# Nanobody design against a Paenibacillus ArsR family regulator

The target is an ArsR family transcriptional regulator from Paenibacillus sp. 1011MAR3C5.

Target sequence: MVEYIDDNEQLDRIFHALSDGTRREMLKLMAERERTVSELAEPFAMSLAAASKHVKVLEHAGLLHRTVQGRTHHCRLESDTMAQAMKWLKFYERIWTASFDALERELMGGLSEDE

Starting nanobody (both chains are numbered sequentially): QVQLQESGGGLVMTGGSLRLSCAVSGRTFDLETMAWFRQAPGKEREFVSGMMLINDATYSADSVKDRFTISRDKTKNTVYLQMNSLKPEDTAVYYCAALEGIYDEGEEDESYYDYWGQGTQVTVSS

Co-folded model of the target and the binder:
Amino acid sequence: MVEYIDDNEQLDRIFHALSDGTRREMLKLMAERERTVSELAEPFAMSLAAASKHVKVLEHAGLLHRTVQGRTHHCRLESDTMAQAMKWLKFYERIWTASFDALERELMGGLSEDE
Amino acid sequence: QVQLQESGGGLVMTGGSLRLSCAVSGRTFDLETMAWFRQAPGKEREFVSGMMLINDATYSADSVKDRFTISRDKTKNTVYLQMNSLKPEDTAVYYCAALEGIYDEGEEDESYYDYWGQGTQVTVSS
Repeated sequence: MVEYIDDNEQLDRIFHALSDGTRREMLKLMAERERTVSELAEPFAMSLAAASKHVKVLEHAGLLHRTVQGRTHHCRLESDTMAQAMKWLKFYERIWTASFDALERELMGGLSEDE
Repeated sequence: QVQLQESGGGLVMTGGSLRLSCAVSGRTFDLETMAWFRQAPGKEREFVSGMMLINDATYSADSVKDRFTISRDKTKNTVYLQMNSLKPEDTAVYYCAALEGIYDEGEEDESYYDYWGQGTQVTVSS
């Protein structure tokens, strides 16, 4: 049985955003603490324009939340959206686990237990 | 593609007021900042005032911050510059500019701006 996914378009955006190694590293940085756009760009030898594009992809996917303080953009990880991707992955984990449990029961059922 | 068209320039007396308009059209969803720049004869183009579209926060150059106010009308896709207490040194061509990138404190740097209008002349006479 296949569970329905709430929004395939949203999942497409999430997995597109996660498909880039730089964006995954930026998510790690935000998991440690809130970062400015400049701070997200600094560890990578990239222009601010390139960093801004990555931030926009992450924001469009709902994976980061951006606030402005003064003239500075602060980016933090959006945990609710990450949980959506995890929920999708856990659906397959449950299928995988159920298959192993069924195989384990078959193997254990073929083995008699004696006191 | 974004297009910007300024209007509202003209001749005004010292101490007077003028409101510039910038009509914004095209694909405007990705814009992050709108700004006004100006260029007086024989001088480099300089930042006047900017607005971050995420929250309508504004920033103005020190020389105009008490006299000029940037604002917008979201329903008309129009950005305004209200200029009060005008001085002869405010005489310049005024440009509307738009920025797609997300830059920390980047609104004053004209090199970051992606789209520019053709400019509108403001002349302040004695």

Nothing here is measured; all structures and binding effects are computational predictions.

## 1. Met52Arg/Ile102Leu

Binder Met52, in CDR2, rests against target Val68 and Arg71. Binder Ile102, in CDR3, nestles among target Val37, Lys56, Arg66 and His73, and its backbone hydrogen-bonds to target Ser52. Modeled together, Met52Arg/Ile102Leu appear to impair binding.

No reliable pose emerges. Arginine may be repelled by target Arg71, and leucine branches differently from isoleucine, but either edit could be responsible. The starting nanobody remains the working design.

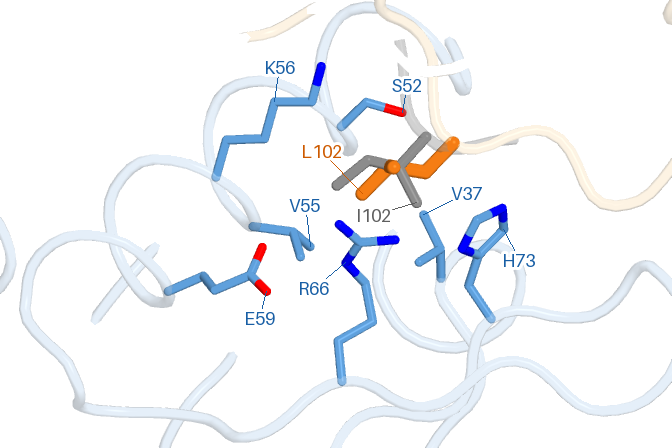
Ile102Leu near target Val37, Lys56, Arg66 and His73, with the old side chain gray, the new one orange and target residues blue. These views use one predicted model apiece and draw its polar contacts as dashes; the description keeps to bonds found in a majority of the models.

## 2. Ile102Leu/Tyr103Ser

The same leucine replaces binder Ile102, while its neighbor Tyr103, which lies against the target's helical residues Leu48 and Ala49, becomes serine. Compared with the working design, the pair produces much looser predicted binding.

The complex cannot be modeled with confidence. Serine is probably too small to cover the nonpolar patch under the ring, though the leucine may contribute to the loss. Both edits are dropped.

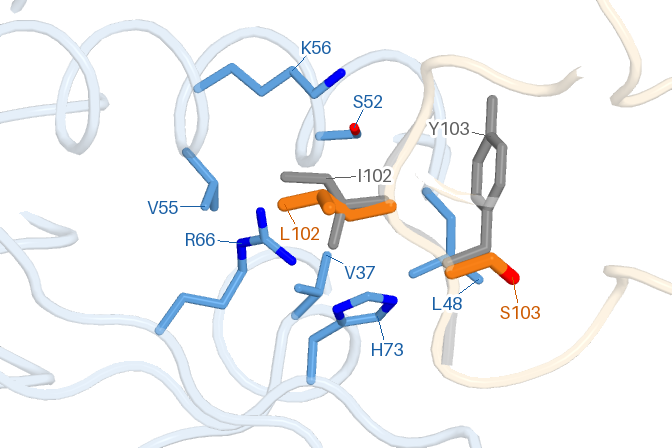
Ile102Leu/Tyr103Ser with target Val37, Leu48, Ser52, Lys56 and His73.

## 3. Ile54Lys

Binder Ile54, in CDR2, touches only Val68 on a target strand. Predicted binding under Ile54Lys is improved.

The lysine keeps that contact, runs along target Arg66 and forms a salt bridge with target Glu59. Binder Met52 also gains contact with target His73, and binder Asn55 with Val68. Lysine likely suits the site because its carbon chain can still pack while its tip reaches the acid, which seems to outweigh the like charge of Arg66 nearby. The edit joins the working design.

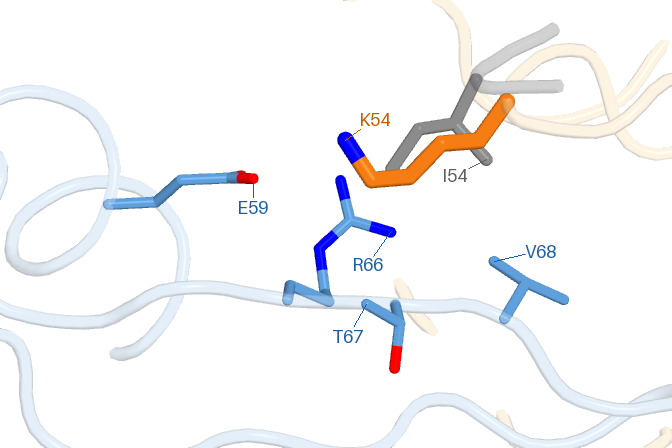
Ile54Lys beside target Glu59, Arg66 and Val68.

## 4. Ile102Glu/Glu107Leu

Binder Ile102 now touches target Val55 as well as its earlier partners. Binder Glu107, also in CDR3, leans on target Arg71 and forms a salt bridge with it. The computed binding call for Ile102Glu/Glu107Leu is a large loss.

There is no dependable pose to inspect. Burying a carboxylate against the target's valines is probably costly even with basic residues close by, and leucine cannot make the salt bridge. Neither edit is kept.

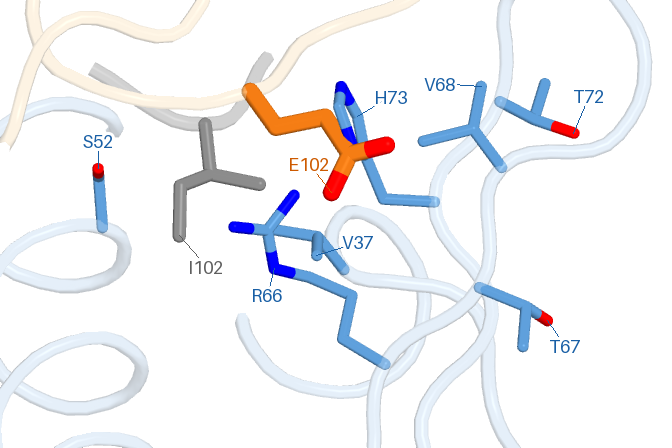
Ile102Glu, laid onto the earlier design's pose, with target Val37, Ser52, Arg66 and His73.

## 5. Asp30Ser/Asn55Arg

Binder Asp30, in CDR1, hydrogen-bonds through its backbone to target Lys56. Binder Asn55, in CDR2, touches target Val68 and hydrogen-bonds to its backbone. In the model, Asp30Ser/Asn55Arg appears to impair binding severely.

Ser30 keeps the backbone bond, but Arg55 only grazes Val68 and loses its hydrogen bond, and binder Met52 loses contact with target His73. A short amide may fit this strand better than a long cation, and both edits add net positive charge near a basic surface. The pair is discarded.

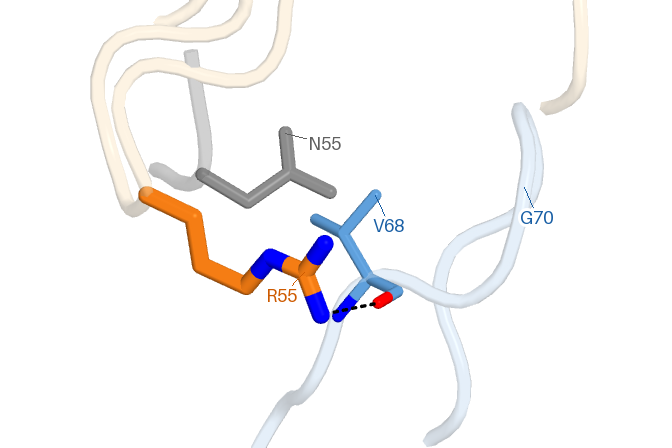
Asn55Arg next to target Val68 and Gly70.

## 6. Asp104Gln

Binder Asp104, in CDR3, hydrogen-bonds to the side chain of target Ser38 and the backbones of Ser38 and His73, and rests against Ser38 and Thr72. Relative to the working design, Asp104Gln gives far looser computed binding.

Glutamine retains only the Thr72 contact, and binder Glu105 loses its backbone-to-backbone hydrogen bond with target Arg71. As a lone edit, this shows the importance of the aspartate. Its short, charged side chain probably both satisfies the target's donors and positions the adjoining loop, so it stays.

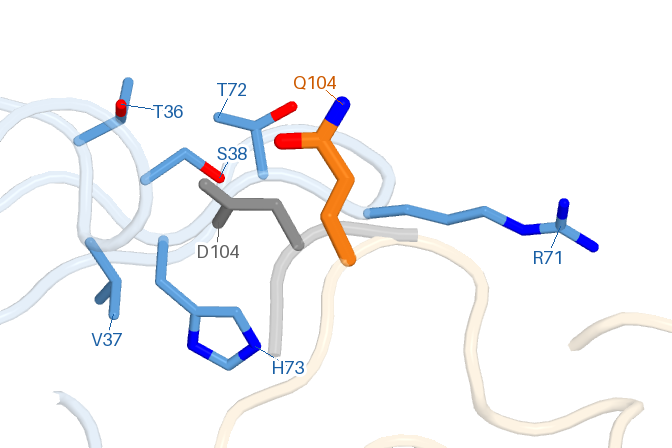
Asp104Gln among target Ser38, Arg71, Thr72 and His73.

## 7. Tyr103Gln

The ring of binder Tyr103 covers target Leu48 and Ala49. Under Tyr103Gln, predicted binding is greatly impaired.

Glutamine still reaches Leu48 but no longer meets Ala49. A flexible polar chain is probably a poor substitute for a broad, flat ring on this nonpolar patch, which also fits the serine in design 2. The tyrosine is retained.

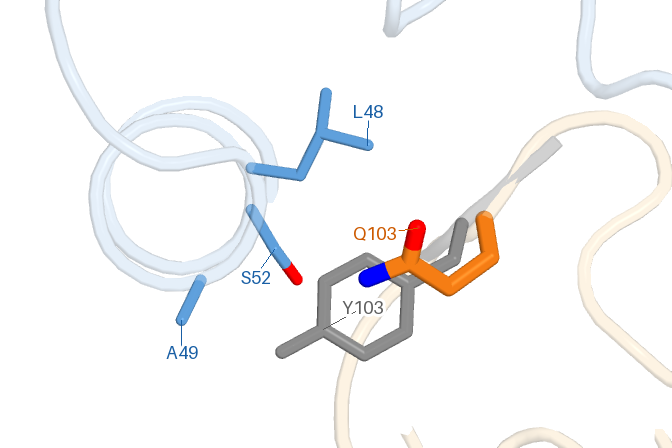
Tyr103Gln beside target Leu48, Ala49 and Ser52.

## 8. Asp104Leu/Glu105Asn

Binder Asp104 holds the hydrogen bonds to target Ser38 and His73, while binder Glu105 lies along target Arg71 and pairs with its backbone. The predicted call for Asp104Leu/Glu105Asn is a heavy loss of binding.

The model settles on no trustworthy pose. Leucine's side chain cannot accept hydrogen bonds, which is a plausible cause given design 6, but the asparagine's share is unknown. Both are set aside.

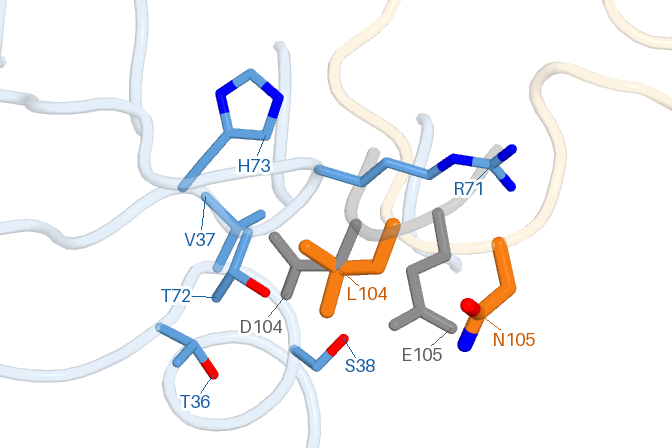
Asp104Leu/Glu105Asn with target Ser38, Arg71, Thr72 and His73.

## 9. Asn55Thr/Asp104Glu

Binder Asn55 bonds to the backbone of target Val68, and binder Asp104 to target Ser38 and His73. Asn55Thr/Asp104Glu preserves polarity and charge; when modeled, it appears to weaken binding sharply.

Thr55 touches Val68 without the hydrogen bond. Glu104 keeps the aspartate's bonds and adds one to the backbone of target Val37, yet binder Glu105 loses its backbone pairing with target Arg71, and neither it nor binder Glu107 still packs there. Like glutamine, the longer acid may displace the adjoining loop, though the threonine could also matter. The working design is unchanged.

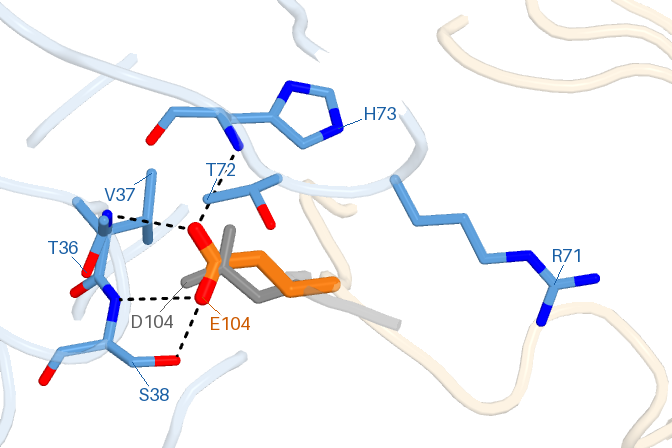
Asp104Glu among target Val37, Ser38, Arg71 and His73.

## 10. Glu105Val/Tyr112Glu

Binder Glu105 contacts target Arg71 through both backbone and side chain, while binder Tyr112, later in CDR3, just brushes target Leu48. Against the working design, Glu105Val/Tyr112Glu yields much looser predicted binding.

The pose is too uncertain to read. Valine's branch beside the backbone might disturb the pairing with Arg71, or the new acid might upset the fold of CDR3. Neither edit is carried forward.

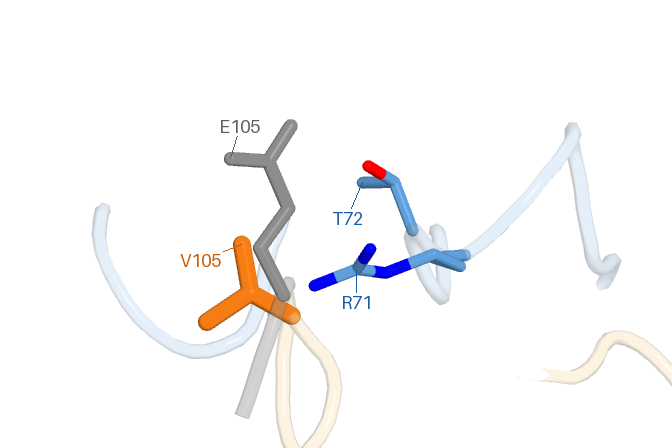
Glu105Val beside target Arg71 and Thr72.

## 11. Ala57Ser/Glu105Tyr

Binder Ala57, in CDR2, makes only glancing contact with target Gly70, and binder Glu105 runs along Arg71 in the same target loop. With Ala57Ser/Glu105Tyr, modeled binding is improved.

Tyr105 keeps the backbone bond and lies against both target Arg71 and Thr72, while Ser57 skims target Val68 and Gly70. Binder Tyr59 regains a hydrogen bond to Arg71, although binder Glu32 stops packing against target Lys56, and binder Met52 against His73. An aromatic ring plausibly suits the arginine's flat, charged surface, but the serine's contribution cannot be separated. Both edits enter the working design.

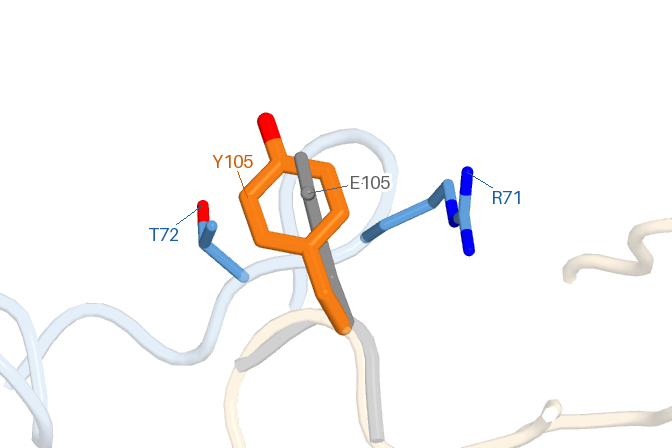
Glu105Tyr beside target Arg71 and Thr72.

## 12. Tyr59Glu/Tyr105Phe

Binder Tyr59, in CDR2, and binder Tyr105 both lie against target Arg71, the former hydrogen-bonding to it and the latter also touching target Thr72. For Tyr59Glu/Tyr105Phe, the computed binding call is a major loss.

No credible pose is found. Phenylalanine preserves the ring, so losing the ring at position 59 is the likelier cause, although the missing hydroxyl at 105 cannot be excluded. Both tyrosines stay.

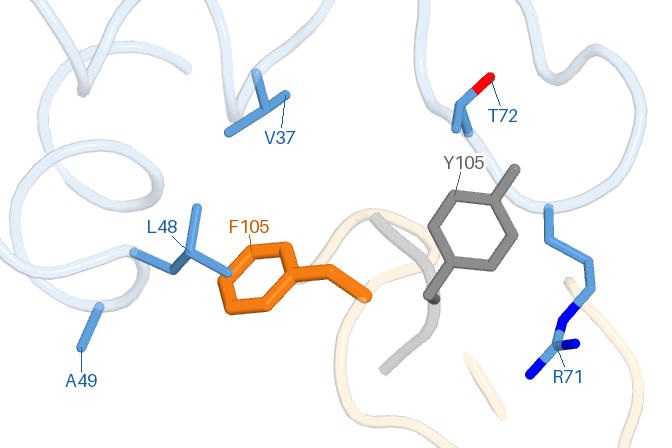
Tyr105Phe, laid onto the earlier design's pose, with target Arg71 and Thr72.

## 13. Gly101Arg/Tyr103Arg

Binder Gly101, in CDR3, lightly touches target Ser52. Binder Tyr103 now covers target Leu48, Ala49 and Ser52, with a backbone hydrogen bond to His73. Modeling Gly101Arg/Tyr103Arg suggests that binding is badly impaired.

The binder cannot be placed reliably. The arginines bring bulk and positive charge toward the target helix carrying Lys53 and Lys56, and the tyrosine ring is lost again; any of these could explain the result. The edits are dropped.

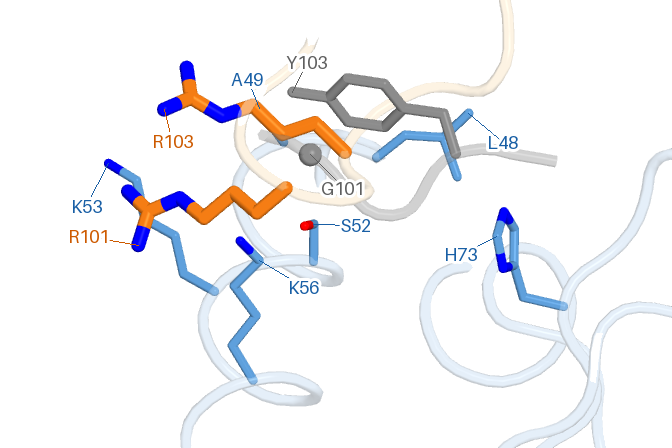
Gly101Arg/Tyr103Arg, laid onto the earlier design's pose, with target Leu48, Ala49, Ser52, Lys53 and Lys56.

## 14. Tyr59Asn/Tyr105Asp

The two binder tyrosines that meet target Arg71 are replaced by short side chains. Compared with the working design, Tyr59Asn/Tyr105Asp produces far looser binding in the prediction.

Asn59 hardly reaches Arg71 and loses the hydrogen bond. Asp105 keeps the backbone pairing and gains a salt bridge with Arg71, but gives up target Thr72. Together with design 12, this suggests that an extra acid near the arginine does not make up for lost aromatic contact. Neither edit is adopted.

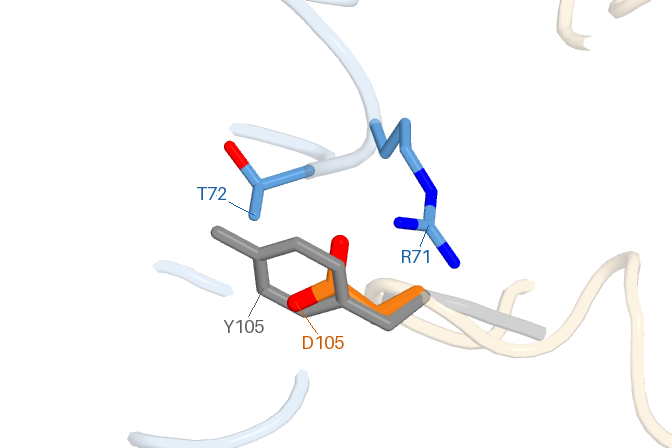
Tyr105Asp next to target Arg71 and Thr72.

## 15. Met52Tyr/Tyr112Leu

Binder Met52 sits against target Val68 and Arg71, and binder Tyr112 has only marginal contact with target Leu48. Binding under Met52Tyr/Tyr112Leu is predicted to improve.

Tyr52 keeps Val68 and trades Arg71 for target His73, while Leu112 makes no lasting contact with the target. The rigid ring may span these two strand residues better than methionine does, though the leucine could help indirectly by shaping CDR3. Both edits join the working design.

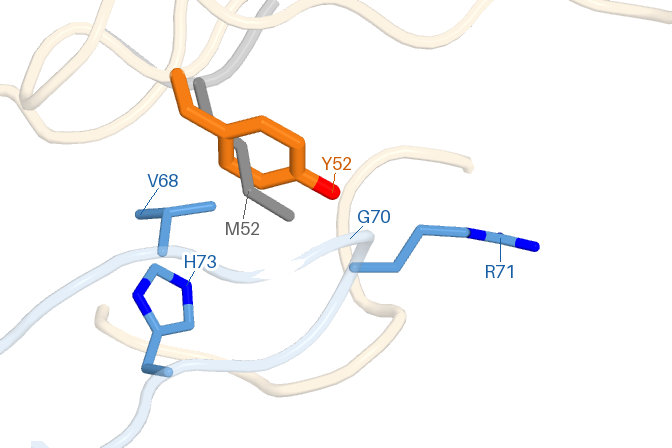
Met52Tyr among target Val68, Arg71 and His73.

## 16. Tyr52Ile/Ile102Phe

Binder Tyr52 spans target Val68 and His73. Binder Ile102 fits among target Val55, Lys56, Arg66 and His73, its backbone bonded to target Ser52. The modeled call for Tyr52Ile/Ile102Phe is a large loss of binding.

Ile52 reaches only Val68. Phe102 keeps the isoleucine's contacts and adds target Val37, and binder Tyr103 gains target Ser52. However, binder Lys54 loses its salt bridge to target Glu59, and binder Asn55 its hydrogen bond to Val68. A bulkier residue in the pocket or a smaller one at 52 may shift CDR2. The pair is discarded.

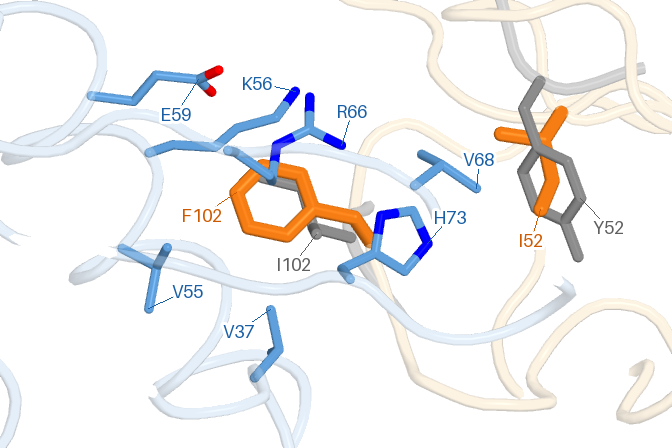
Tyr52Ile/Ile102Phe with target Val37, Val55, Glu59, Arg66, Val68 and His73.

## 17. Tyr52Leu/Asp104Val

Binder Tyr52 lies across target Val68 and His73, and binder Asp104 now hydrogen-bonds to target Thr36 as well as Ser38 and His73. In this model, Tyr52Leu/Asp104Val appears to impair binding greatly.

No convincing pose results. Valine cannot make the aspartate's hydrogen bonds, and leucine may fall short of His73 as isoleucine does at this position. Neither edit is kept.

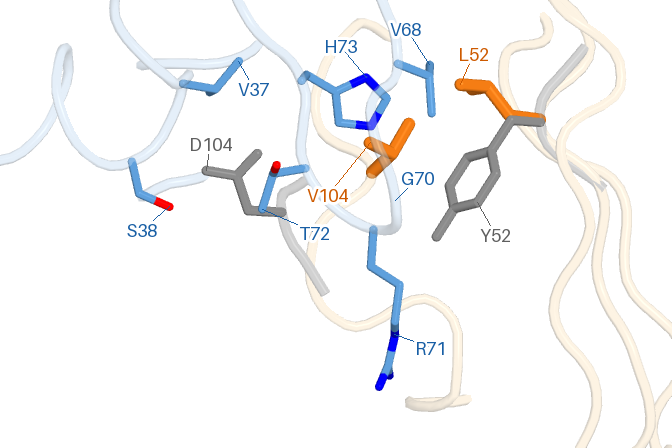
Tyr52Leu/Asp104Val, laid onto the earlier design's pose, with target Ser38, Val68, Thr72 and His73.

## 18. Ile102Val/Asp104Leu

Binder Ile102 fills the pocket between target Val55, Lys56, Arg66 and His73, and binder Asp104 bonds to target Thr36, Ser38 and His73. Set against the working design, Ile102Val/Asp104Leu gives much looser computed binding.

The pose is again uncertain. Valine may underfill the pocket, but losing the aspartate could suffice, as design 6 suggests. The working design stands.

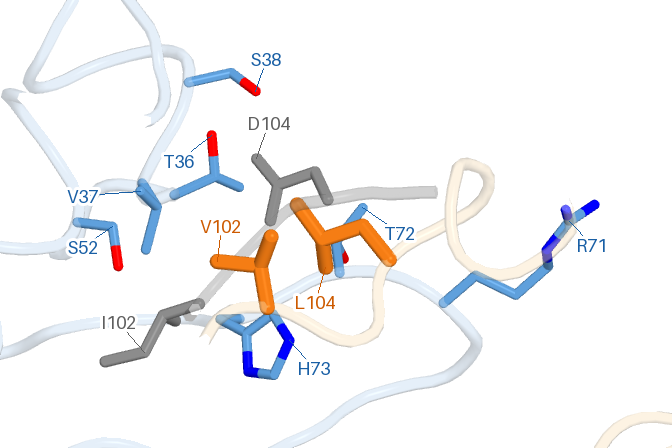
Ile102Val/Asp104Leu, laid onto the earlier design's pose, with target Thr36, Ser38, Ser52 and His73.

## The best design and what the target favors

Design 15 is the best overall, carrying Met52Tyr/Ile54Lys/Ala57Ser/Glu105Tyr/Tyr112Leu. Its interface is modeled with confidence, and its predicted binding is far better than the starting nanobody's.

Final sequence: QVQLQESGGGLVMTGGSLRLSCAVSGRTFDLETMAWFRQAPGKEREFVSGMYLKNDSTYSADSVKDRFTISRDKTKNTVYLQMNSLKPEDTAVYYCAALEGIYDYGEEDESLYDYWGQGTQVTVSS

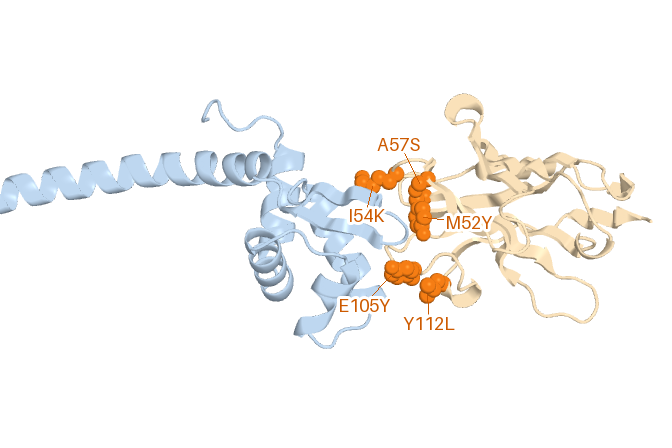
The whole final complex, with the target pale blue, the binder pale orange and side chains that differ from the start as orange spheres.

The predictions favor an intact CDR3 core: Ile102 in the pocket beside target Val55 and His73, the Tyr103 ring over target Leu48 and Ala49, and the short acid Asp104 at target Thr36, Ser38 and His73. Single edits support Tyr103 and Asp104, whereas Ile102 is only ever changed alongside another residue.

In CDR2, they favor Lys54 reaching target Glu59. Paired edits also point to a ring at binder position 52 across target Val68 and His73, and to Asn55 bonding the Val68 backbone. Target Arg71 appears best served by binder Tyr59 and Tyr105, with backbone pairing at 105 and salt bridges from binder Glu107 and Glu108.

The predictions argue against lengthening or neutralizing binder Asp104, trading the interface tyrosines for smaller side chains, or adding arginines against this largely basic surface. An added local contact is unlikely to pay when it costs hydrogen bonds or packing elsewhere.